Interviewer: The starting design is a nanobody against the DUF2171 domain-containing protein of Microvirga aerilata.

Target: MHQLQDIHPNMDVFSSDNRRVGVVSQVMGSILLLNCETGNHLPTAIPLAWVVEVDGLVRLAKSGASLHWLTS

Nanobody: EVQLQASGGGFVQPGGSLRLSCAASGSLSSVLAIGWFRQAPGKEREFVSAIANDPSGNSYYADSVKGRFTISRDNSKNTVYLQMNSLRAEDTATYYCAPIRPGGYGTRYNYWGQGTQVTVSS

Backbone model:
């Protein structure tokens, strides 16, 4: 079993520089749906390939600055 | 750009069933899936179910609805359905359908549309 398949709803998602990106809503095949916790914008999805580690939380290979546009 | 309109809500007793409809108009370009979400008063919106926008038509469900809800698609009518069975009081919420897109895409003009109210009460 790969660590990437241990991703579950409500796990926190962090950038490579430890900024909180969001919370897992659902794993959908090769994409990871995030909760839309900010405002009334529609939910967003990110490629599961960006995930580098799962250890009670999800860590991405991208820095917070490079991910900022994902939620706005 | 795609427009999605949810409908089919209503008043139902516990154990009952409803079928919600999500009619799509416009382009589904870059849409990865069409999803159902719900929001009860005082709570955050939560994921309910989604169906992939590709020939595979893979379906996904939140744990709280697995075995009770079924998502389906009628390509001839460009409509996605959510069949809700064995309804419980906890399913009471406004239900929304929405496109699921890659992050950052279409952000400013893609707000939640009108939802449809589902009320489960004895």
């Amino acid at each position: 079993m790969h660590q990437l398949q241990d991703i579950h709803p409500n796990m926190d998602v962090f950038s490579s520089d430890n900024r909180r990106v969001g919370v897992v809503s659902q794993v959908m095949g090769s994409i990871l749906l995030l909760n839309c916790e900010t405002g009334n914008h529609l939910p967003t999805a990110i490629p599961l390939a960006w995930v580098v580690e799962v250890d009670g939380l999800v860590r991405l290979a991208k820095s917070g600055a490079s991910l900022h546009w994902l939620t706005s | 750009e795609v427009q999605l309109q949810a409908s089919g809500g209503g008043f139902v007793q516990p154990g009952g069933s409803l079928r919600l409809s999500c009619a799509a108009s416009g382009s589904l370009s870059s849409v990865l899936a069409i999803g159902w979400f719900r929001q009860a008063p005082g709570k955050e919106r939560e994921f309910v179910s989604a169906i992939a926008n590709d020939p595979s038509g893979n379906s996904y469900y939140a744990d709280s609805v697995k075995g009770r809800f079924t998502i389906s698609r009628d390509n001839s009518k460009n409509t996605v359905y959510l069949q809700m069975n064995s309804l419980r009081a906890e399913d009471t919420a406004t239900y929304y359908c929405a496109p699921i897109r890659p992050g950052g895409y279409g952000t400013r003009y893609n707000y939640w549309g009108q939802g449809t109210q589902v009320t489960v009460s004895s």

How does it sit?

Designer: Every structure and outcome here is a computational prediction, not an assay result. Numbering is sequential along each chain, without an antibody scheme. The binder's framework residues Phe37, Phe47 and Tyr60 cover a patch around target Met28 and Leu33, while binder Trp112 meets target residues 40 to 43. The CDR3 loop hydrogen-bonds to target Ala45, backbone to backbone. Each design mutates the running best binder, and only improvements carry forward.

Interviewer: Thr107 grazes target His41. Would Thr107 to Gly leave binding unaffected?

Designer: No, predicted binding drops, and no reliable pose emerges. Glycine may make CDR3 too flexible.

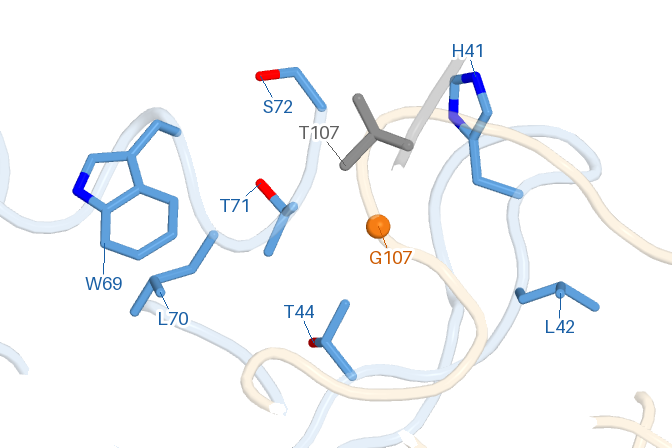
Thr107 to Gly overlaid on the earlier pose near target His41, with the old side chain gray, the new orange and target residues blue. Dashes in these pictures mark polar contacts in a single prediction; the text follows the consensus of the predictions, so the two can differ.

Interviewer: Arg101 bonds to target Ala45, Gly104 grazes target Thr44 and Trp69, and Tyr105 has no steady partner. With Arg101 to Ile, Gly104 to Asp and Tyr105 to Trp, would binding remain the same?

Designer: No, it is predicted to decrease. The pose is uncertain, and no single mutation can be blamed.

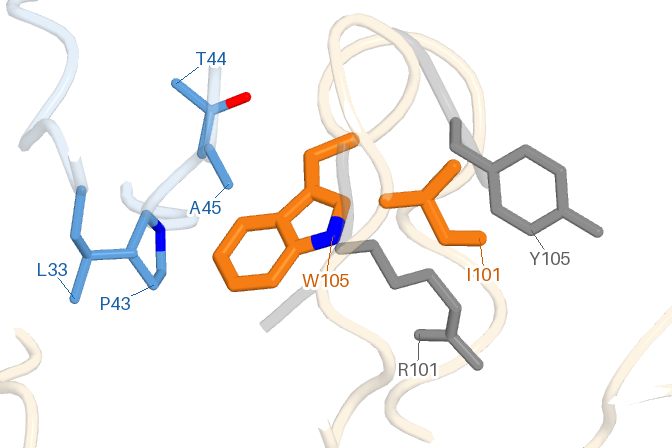
Tyr105 to Trp and Arg101 to Ile, with target Pro43 and Ala45.

Interviewer: Does Arg101 to Ala alone, at that bond to target Ala45, strengthen or weaken binding?

Designer: Neither; predicted binding stays about the same. The bond uses the backbone and survives, so arginine's side chain seems dispensable.

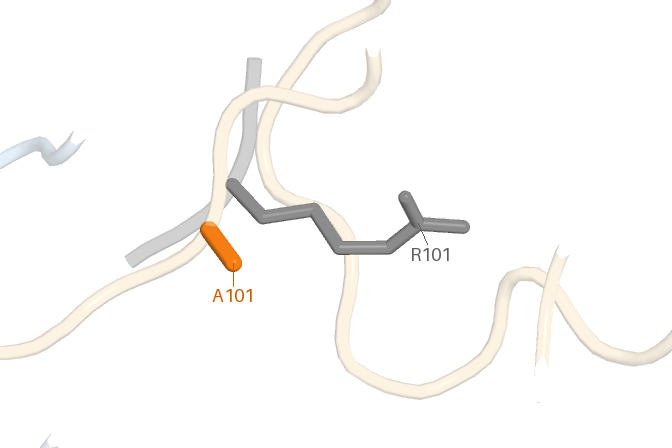
Arg101 to Ala in close-up.

Interviewer: Gly103 bonds to target Ala45, Gly104 barely reaches the target, and Asn110 rests on target Leu42. How would you classify Gly103 to Lys, Gly104 to Tyr and Asn110 to Ile?

Designer: Affinity-enhancing in the prediction, making this the running best. Lys103 keeps the bond, packs against target Val21, Leu34, Thr44 and Ile46, forms a salt bridge with target Glu37, and bonds through its backbone to target Trp69. Tyr104 covers target Val21, Ile46, Trp50, Leu67 and His68. Ile110 adds a backbone bond to target Leu42. Burying more nonpolar surface probably helps, though the credit cannot be divided.

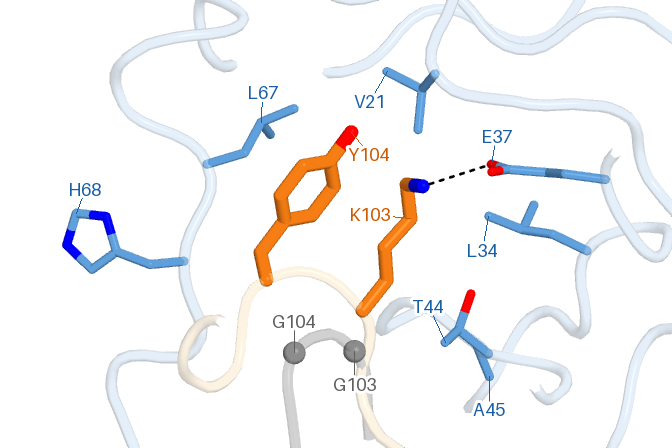
Gly103 to Lys and Gly104 to Tyr, with target Val21, Glu37 and Leu67.

Interviewer: Ala33 grazes target Met28, while Pro102 and Tyr111 rest on target Trp69 and Asn40. Would Ala33 to Leu, Pro102 to Gly and Tyr111 to Arg leave binding unaffected?

Designer: No, modelled binding drops. The leucine packs against target Met28, but Gly102 and Arg111 make only glancing contact. Losing both rings may outweigh the gain.

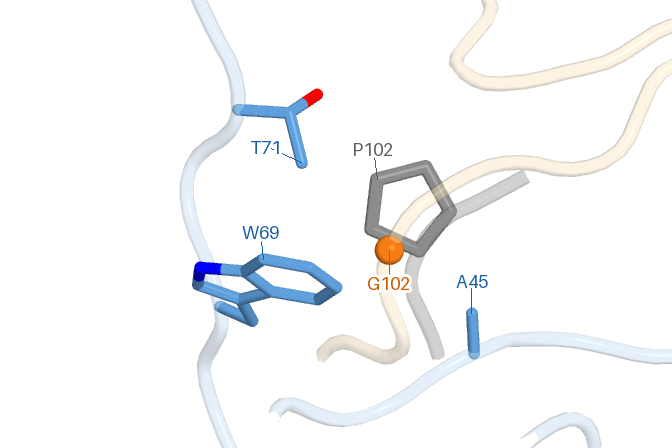
Pro102 to Gly, with target Ala45 and Trp69.

Interviewer: Lys103 and Tyr104 cover target Ile46, and Tyr111 meets target Asn40. With Lys103 to Ala, Tyr104 to Lys and Tyr111 to Arg, would binding hold steady?

Designer: No, it is expected to decrease. Ala103 keeps the bond to target Ala45 but loses the salt bridge, Lys104 finds no stable partner, and Arg111 only skims the surface. Lost packing probably contributes.

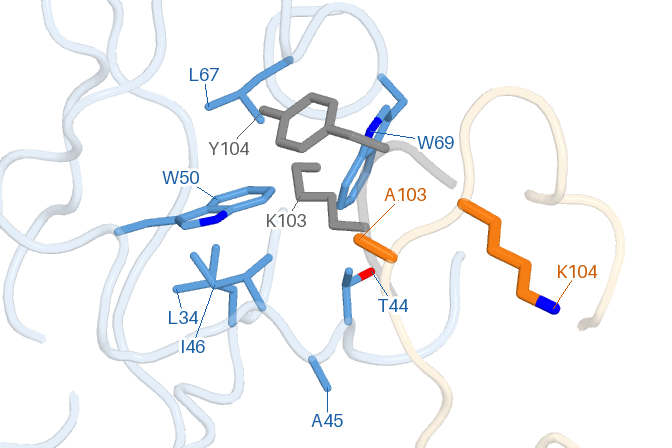
Lys103 to Ala and Tyr104 to Lys, with target Ile46 and Trp50.

Interviewer: Ala33 grazes target Met28, which Ala50 and Ile100 press against. Do Ala33 to Val, Ala50 to Met and Ile100 to Tyr strengthen or weaken binding?

Designer: They are predicted to weaken it greatly, leaving no dependable pose. Three larger side chains may overcrowd one patch.

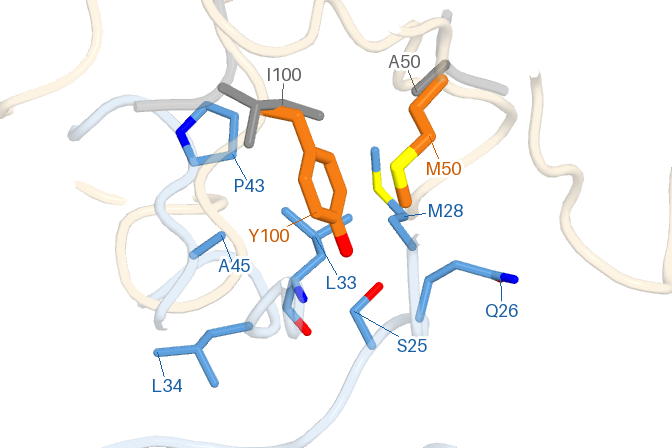
Ile100 to Tyr and Ala50 to Met overlaid on the earlier pose, with target Met28 and Leu33.

Interviewer: Ile100 touches target Met28 and Leu33, Lys103 pairs with target Glu37, and Ile110 holds target Leu42. Classify Ile100 to Phe, Lys103 to Trp and Ile110 to Met.

Designer: Affinity-reducing, as computed. The pose shifts. Phe100 meets target Leu33 and Pro43, and Trp103 meets target Ile46, Trp50 and Trp69, but Met110 disengages. The new packing apparently cannot replace the lost backbone bonds and salt bridge.

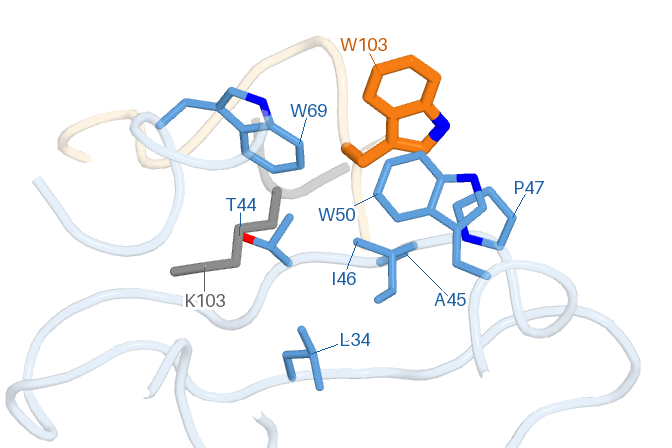
Lys103 to Trp, with target Ile46, Trp50 and Trp69.

Interviewer: Pro102, Tyr104 and Tyr111 touch target Trp69, Ile46 and Asn40 respectively. Would Pro102 to Arg, Tyr104 to Asn and Tyr111 to Met leave binding unaffected?

Designer: No, predicted binding drops. Arg102 reaches target Pro47 and Met111 retains target Asn40, but Asn104 only brushes target His68. Losing tyrosine's broad contact may matter.

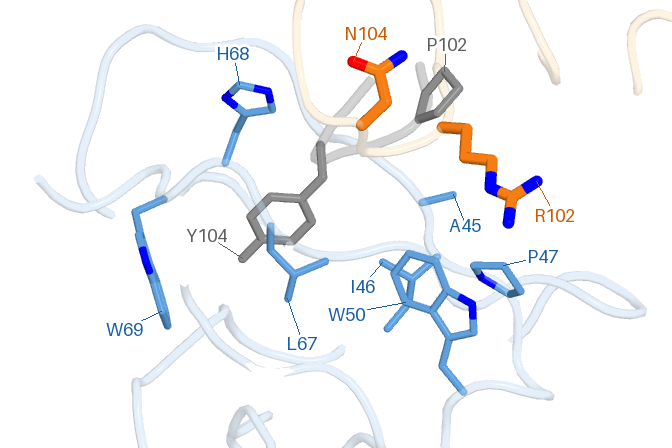
Tyr104 to Asn and Pro102 to Arg, with target Pro47 and His68.

Interviewer: Leu32 and Pro102 share target Trp69, and Tyr111 meets target Asn40. With Leu32 to Phe, Pro102 to Met and Tyr111 to Trp, would binding remain the same?

Designer: No, modelled binding decreases. Phe32 and Met102 both touch target Ile31, and Trp111 adds target His41. However, positions 32, 102 and 105 all release target Trp69, a plausible cost.

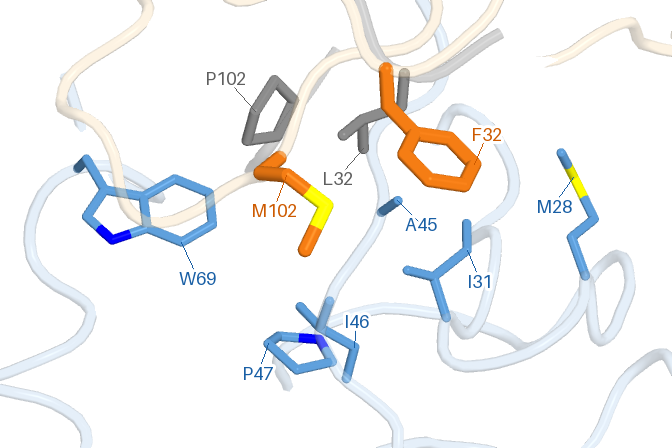
Pro102 to Met and Leu32 to Phe, with target Ile31 and Trp69.

Interviewer: Tyr104 covers the patch around target Ile46 and Trp50. Does Tyr104 to Met alone strengthen or weaken binding?

Designer: It is predicted to weaken it. Methionine merely skims target Leu67 and residues 69 to 71, suggesting that its flexible chain substitutes poorly for the ring.

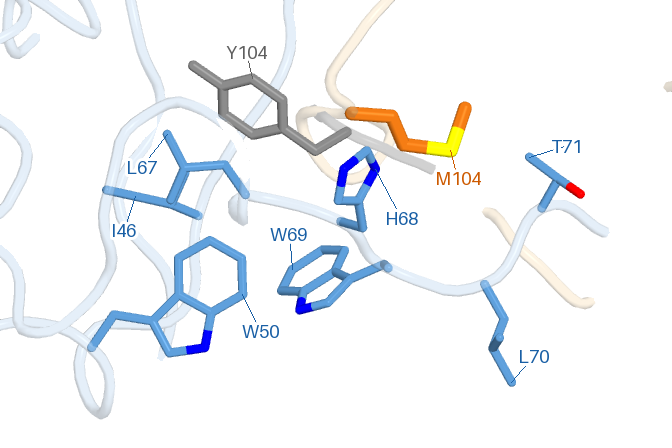
Tyr104 to Met, with target Ile46, Trp50 and Leu67.

Interviewer: Arg101 now makes backbone bonds with target Pro43 and Ala45. Classify Arg101 to Tyr.

Designer: Predicted to be neutral, so it is not kept. The bond to target Ala45 persists, which may be enough here.

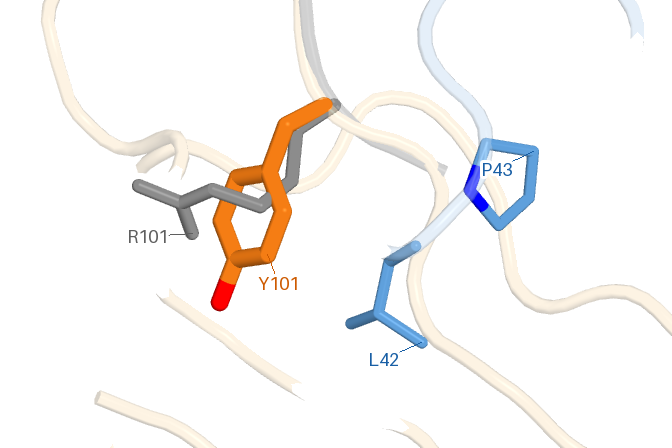
Arg101 to Tyr, with target Leu42 and Pro43.

Interviewer: Ile100, Tyr105 and Ile110 lean on target Leu33, Trp69 and Leu42 respectively. Would Ile100 to Thr, Tyr105 to Phe and Ile110 to Ser leave binding unaffected?

Designer: No, predicted binding falls sharply, without a trustworthy pose. Small polar side chains probably suit those target leucines poorly.

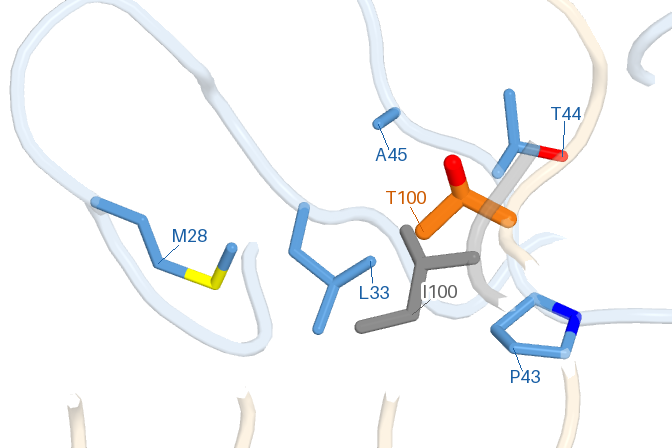
Ile100 to Thr, with target Met28 and Leu33.

Interviewer: Ala33 grazes target Met28, Arg101 bonds to target Ala45, and Tyr104 covers target Ile46. With Ala33 to Leu, Arg101 to Tyr and Tyr104 to Gly, would binding hold steady?

Designer: No, it is predicted to increase, and this becomes the running best. Binder Leu33 packs against target Met28, Tyr101 keeps the bond, and Gly104 makes little contact. Binder Ala98, Pro102 and Lys103 gain target Leu42, Thr71 and Leu67 respectively. Glycine may let the loop resettle in a way methionine cannot, but its effect is not isolated.

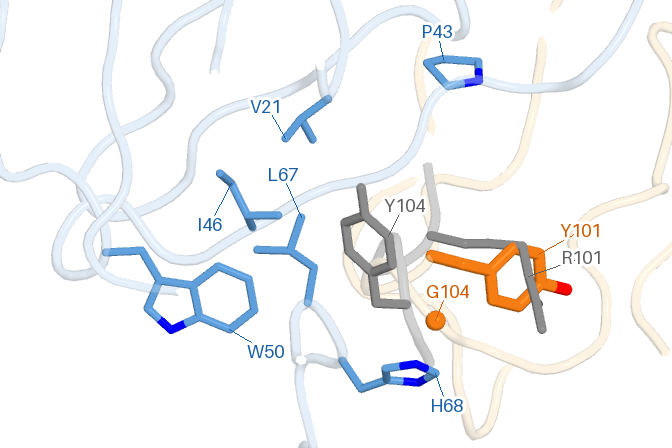
Tyr104 to Gly and Arg101 to Tyr, with target Pro43, Ile46 and Leu67.

Interviewer: Tyr101 holds target Ala45 through its backbone. Does Tyr101 to Phe strengthen or weaken binding?

Designer: It is predicted to weaken it greatly. The bond remains, but the contacts just gained at 98, 102 and 103 vanish. The contacts do not explain why one hydroxyl matters so much.

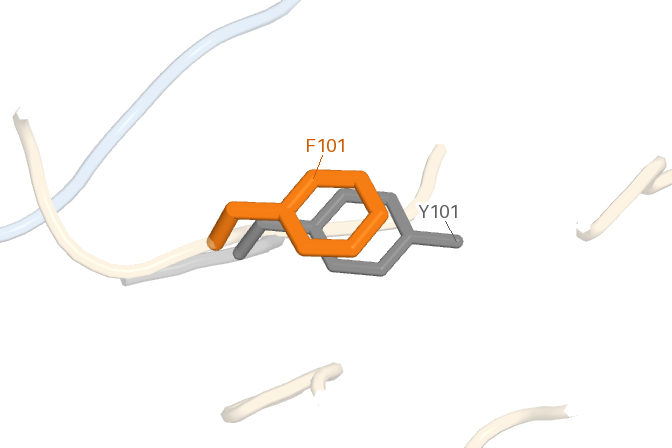
Tyr101 to Phe in close-up.

Interviewer: Ser30, in CDR1, has no lasting target contact. Classify Ser30 to Gly.

Designer: Affinity-enhancing, as modelled, so it joins the running best. Gly30 has no steady partner either. Binder Tyr109 gains target Leu42 while some other contacts disappear, so the effect is presumably indirect.

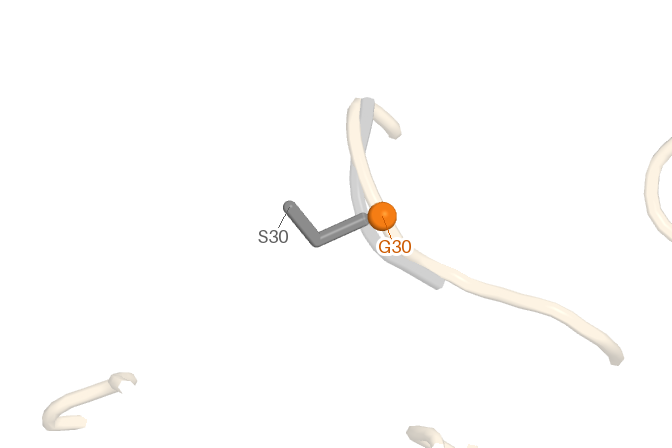
Ser30 to Gly in close-up.

Interviewer: Gly104 brushes target His68, Tyr109 touches target Leu42, and Tyr111 covers target Asn40 and His41. Would Gly104 to Arg, Tyr109 to His and Tyr111 to Ile leave binding unaffected?

Designer: No, computed binding drops steeply. Arg104 reaches target Thr71, which binder Pro102 loses. His109 disengages, and Ile111 keeps only target Asn40. Reduced aromatic cover of that target loop may contribute.

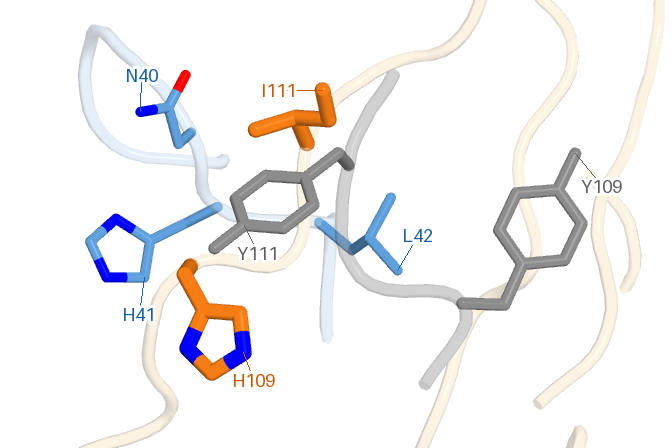
Tyr111 to Ile and Tyr109 to His, with target Asn40, His41 and Leu42.

Interviewer: Ile100 touches target Leu33, Tyr101 bonds to target Ala45, and Gly104 brushes target His68. With Ile100 to Leu, Tyr101 to Gly and Gly104 to Phe, would binding remain the same?

Designer: No, a large decrease is predicted. The pose shifts: Leu100 and Gly101 move to target Thr44, Phe104 hardly engages, and framework contacts with target Gln26 and Leu33 are lost. CDR3 seems to slip out of register.

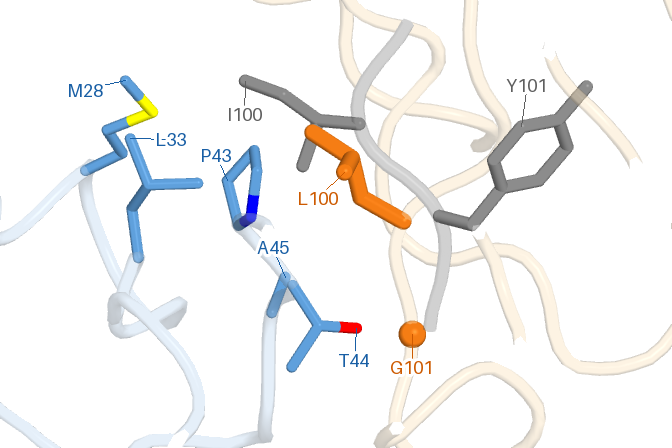
Ile100 to Leu and Tyr101 to Gly, with target Leu33, Thr44 and Ala45.

Interviewer: Which design is best overall?

Designer: The one carrying Ser30 to Gly, Ala33 to Leu, Arg101 to Tyr, Gly103 to Lys and Asn110 to Ile. It is predicted to bind far better than the start, with a confidently modelled interface.

Its sequence: EVQLQASGGGFVQPGGSLRLSCAASGSLSGVLLIGWFRQAPGKEREFVSAIANDPSGNSYYADSVKGRFTISRDNSKNTVYLQMNSLRAEDTATYYCAPIYPKGYGTRYIYWGQGTQVTVSS

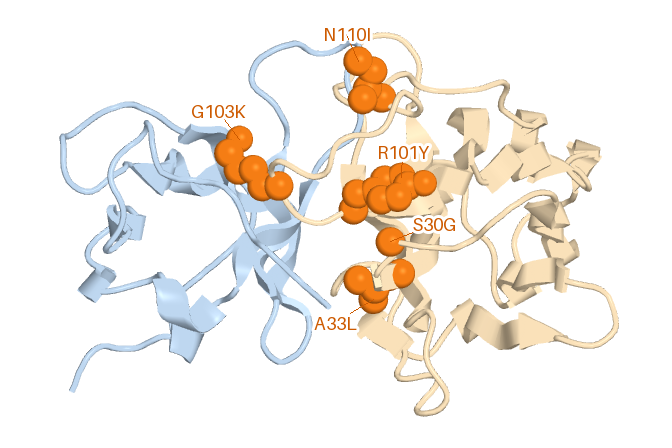
The final complex, with the target pale blue, the binder pale orange and side chains changed from the start as orange spheres.

Interviewer: What does this target want from a binder?

Designer: The predictions favor a CDR3 that pairs backbones with it: binder 101 and 103 with target Ala45, and binder 110 with target Leu42. The favored side chains are tyrosine at 101, isoleucine at 110 and lysine at 103, whose long chain lies against target Ile46 and Leu67.

They also favor nonpolar cover. Binder Leu33, Phe37, Phe47, Tyr60 and Ile100 enclose target Met28 and Leu33. Binder Leu32 and Pro102 hold target Trp69, while binder Tyr109, Tyr111 and Trp112 lie along target residues 40 to 43. Glycine suits binder position 30 and, in this combination, 104.

They disfavor phenylalanine at 101 and methionine at 104. Judging from grouped mutations only, they also discourage crowding target Met28, replacing binder Pro102 or Tyr111, and putting small polar residues at binder 100 and 110.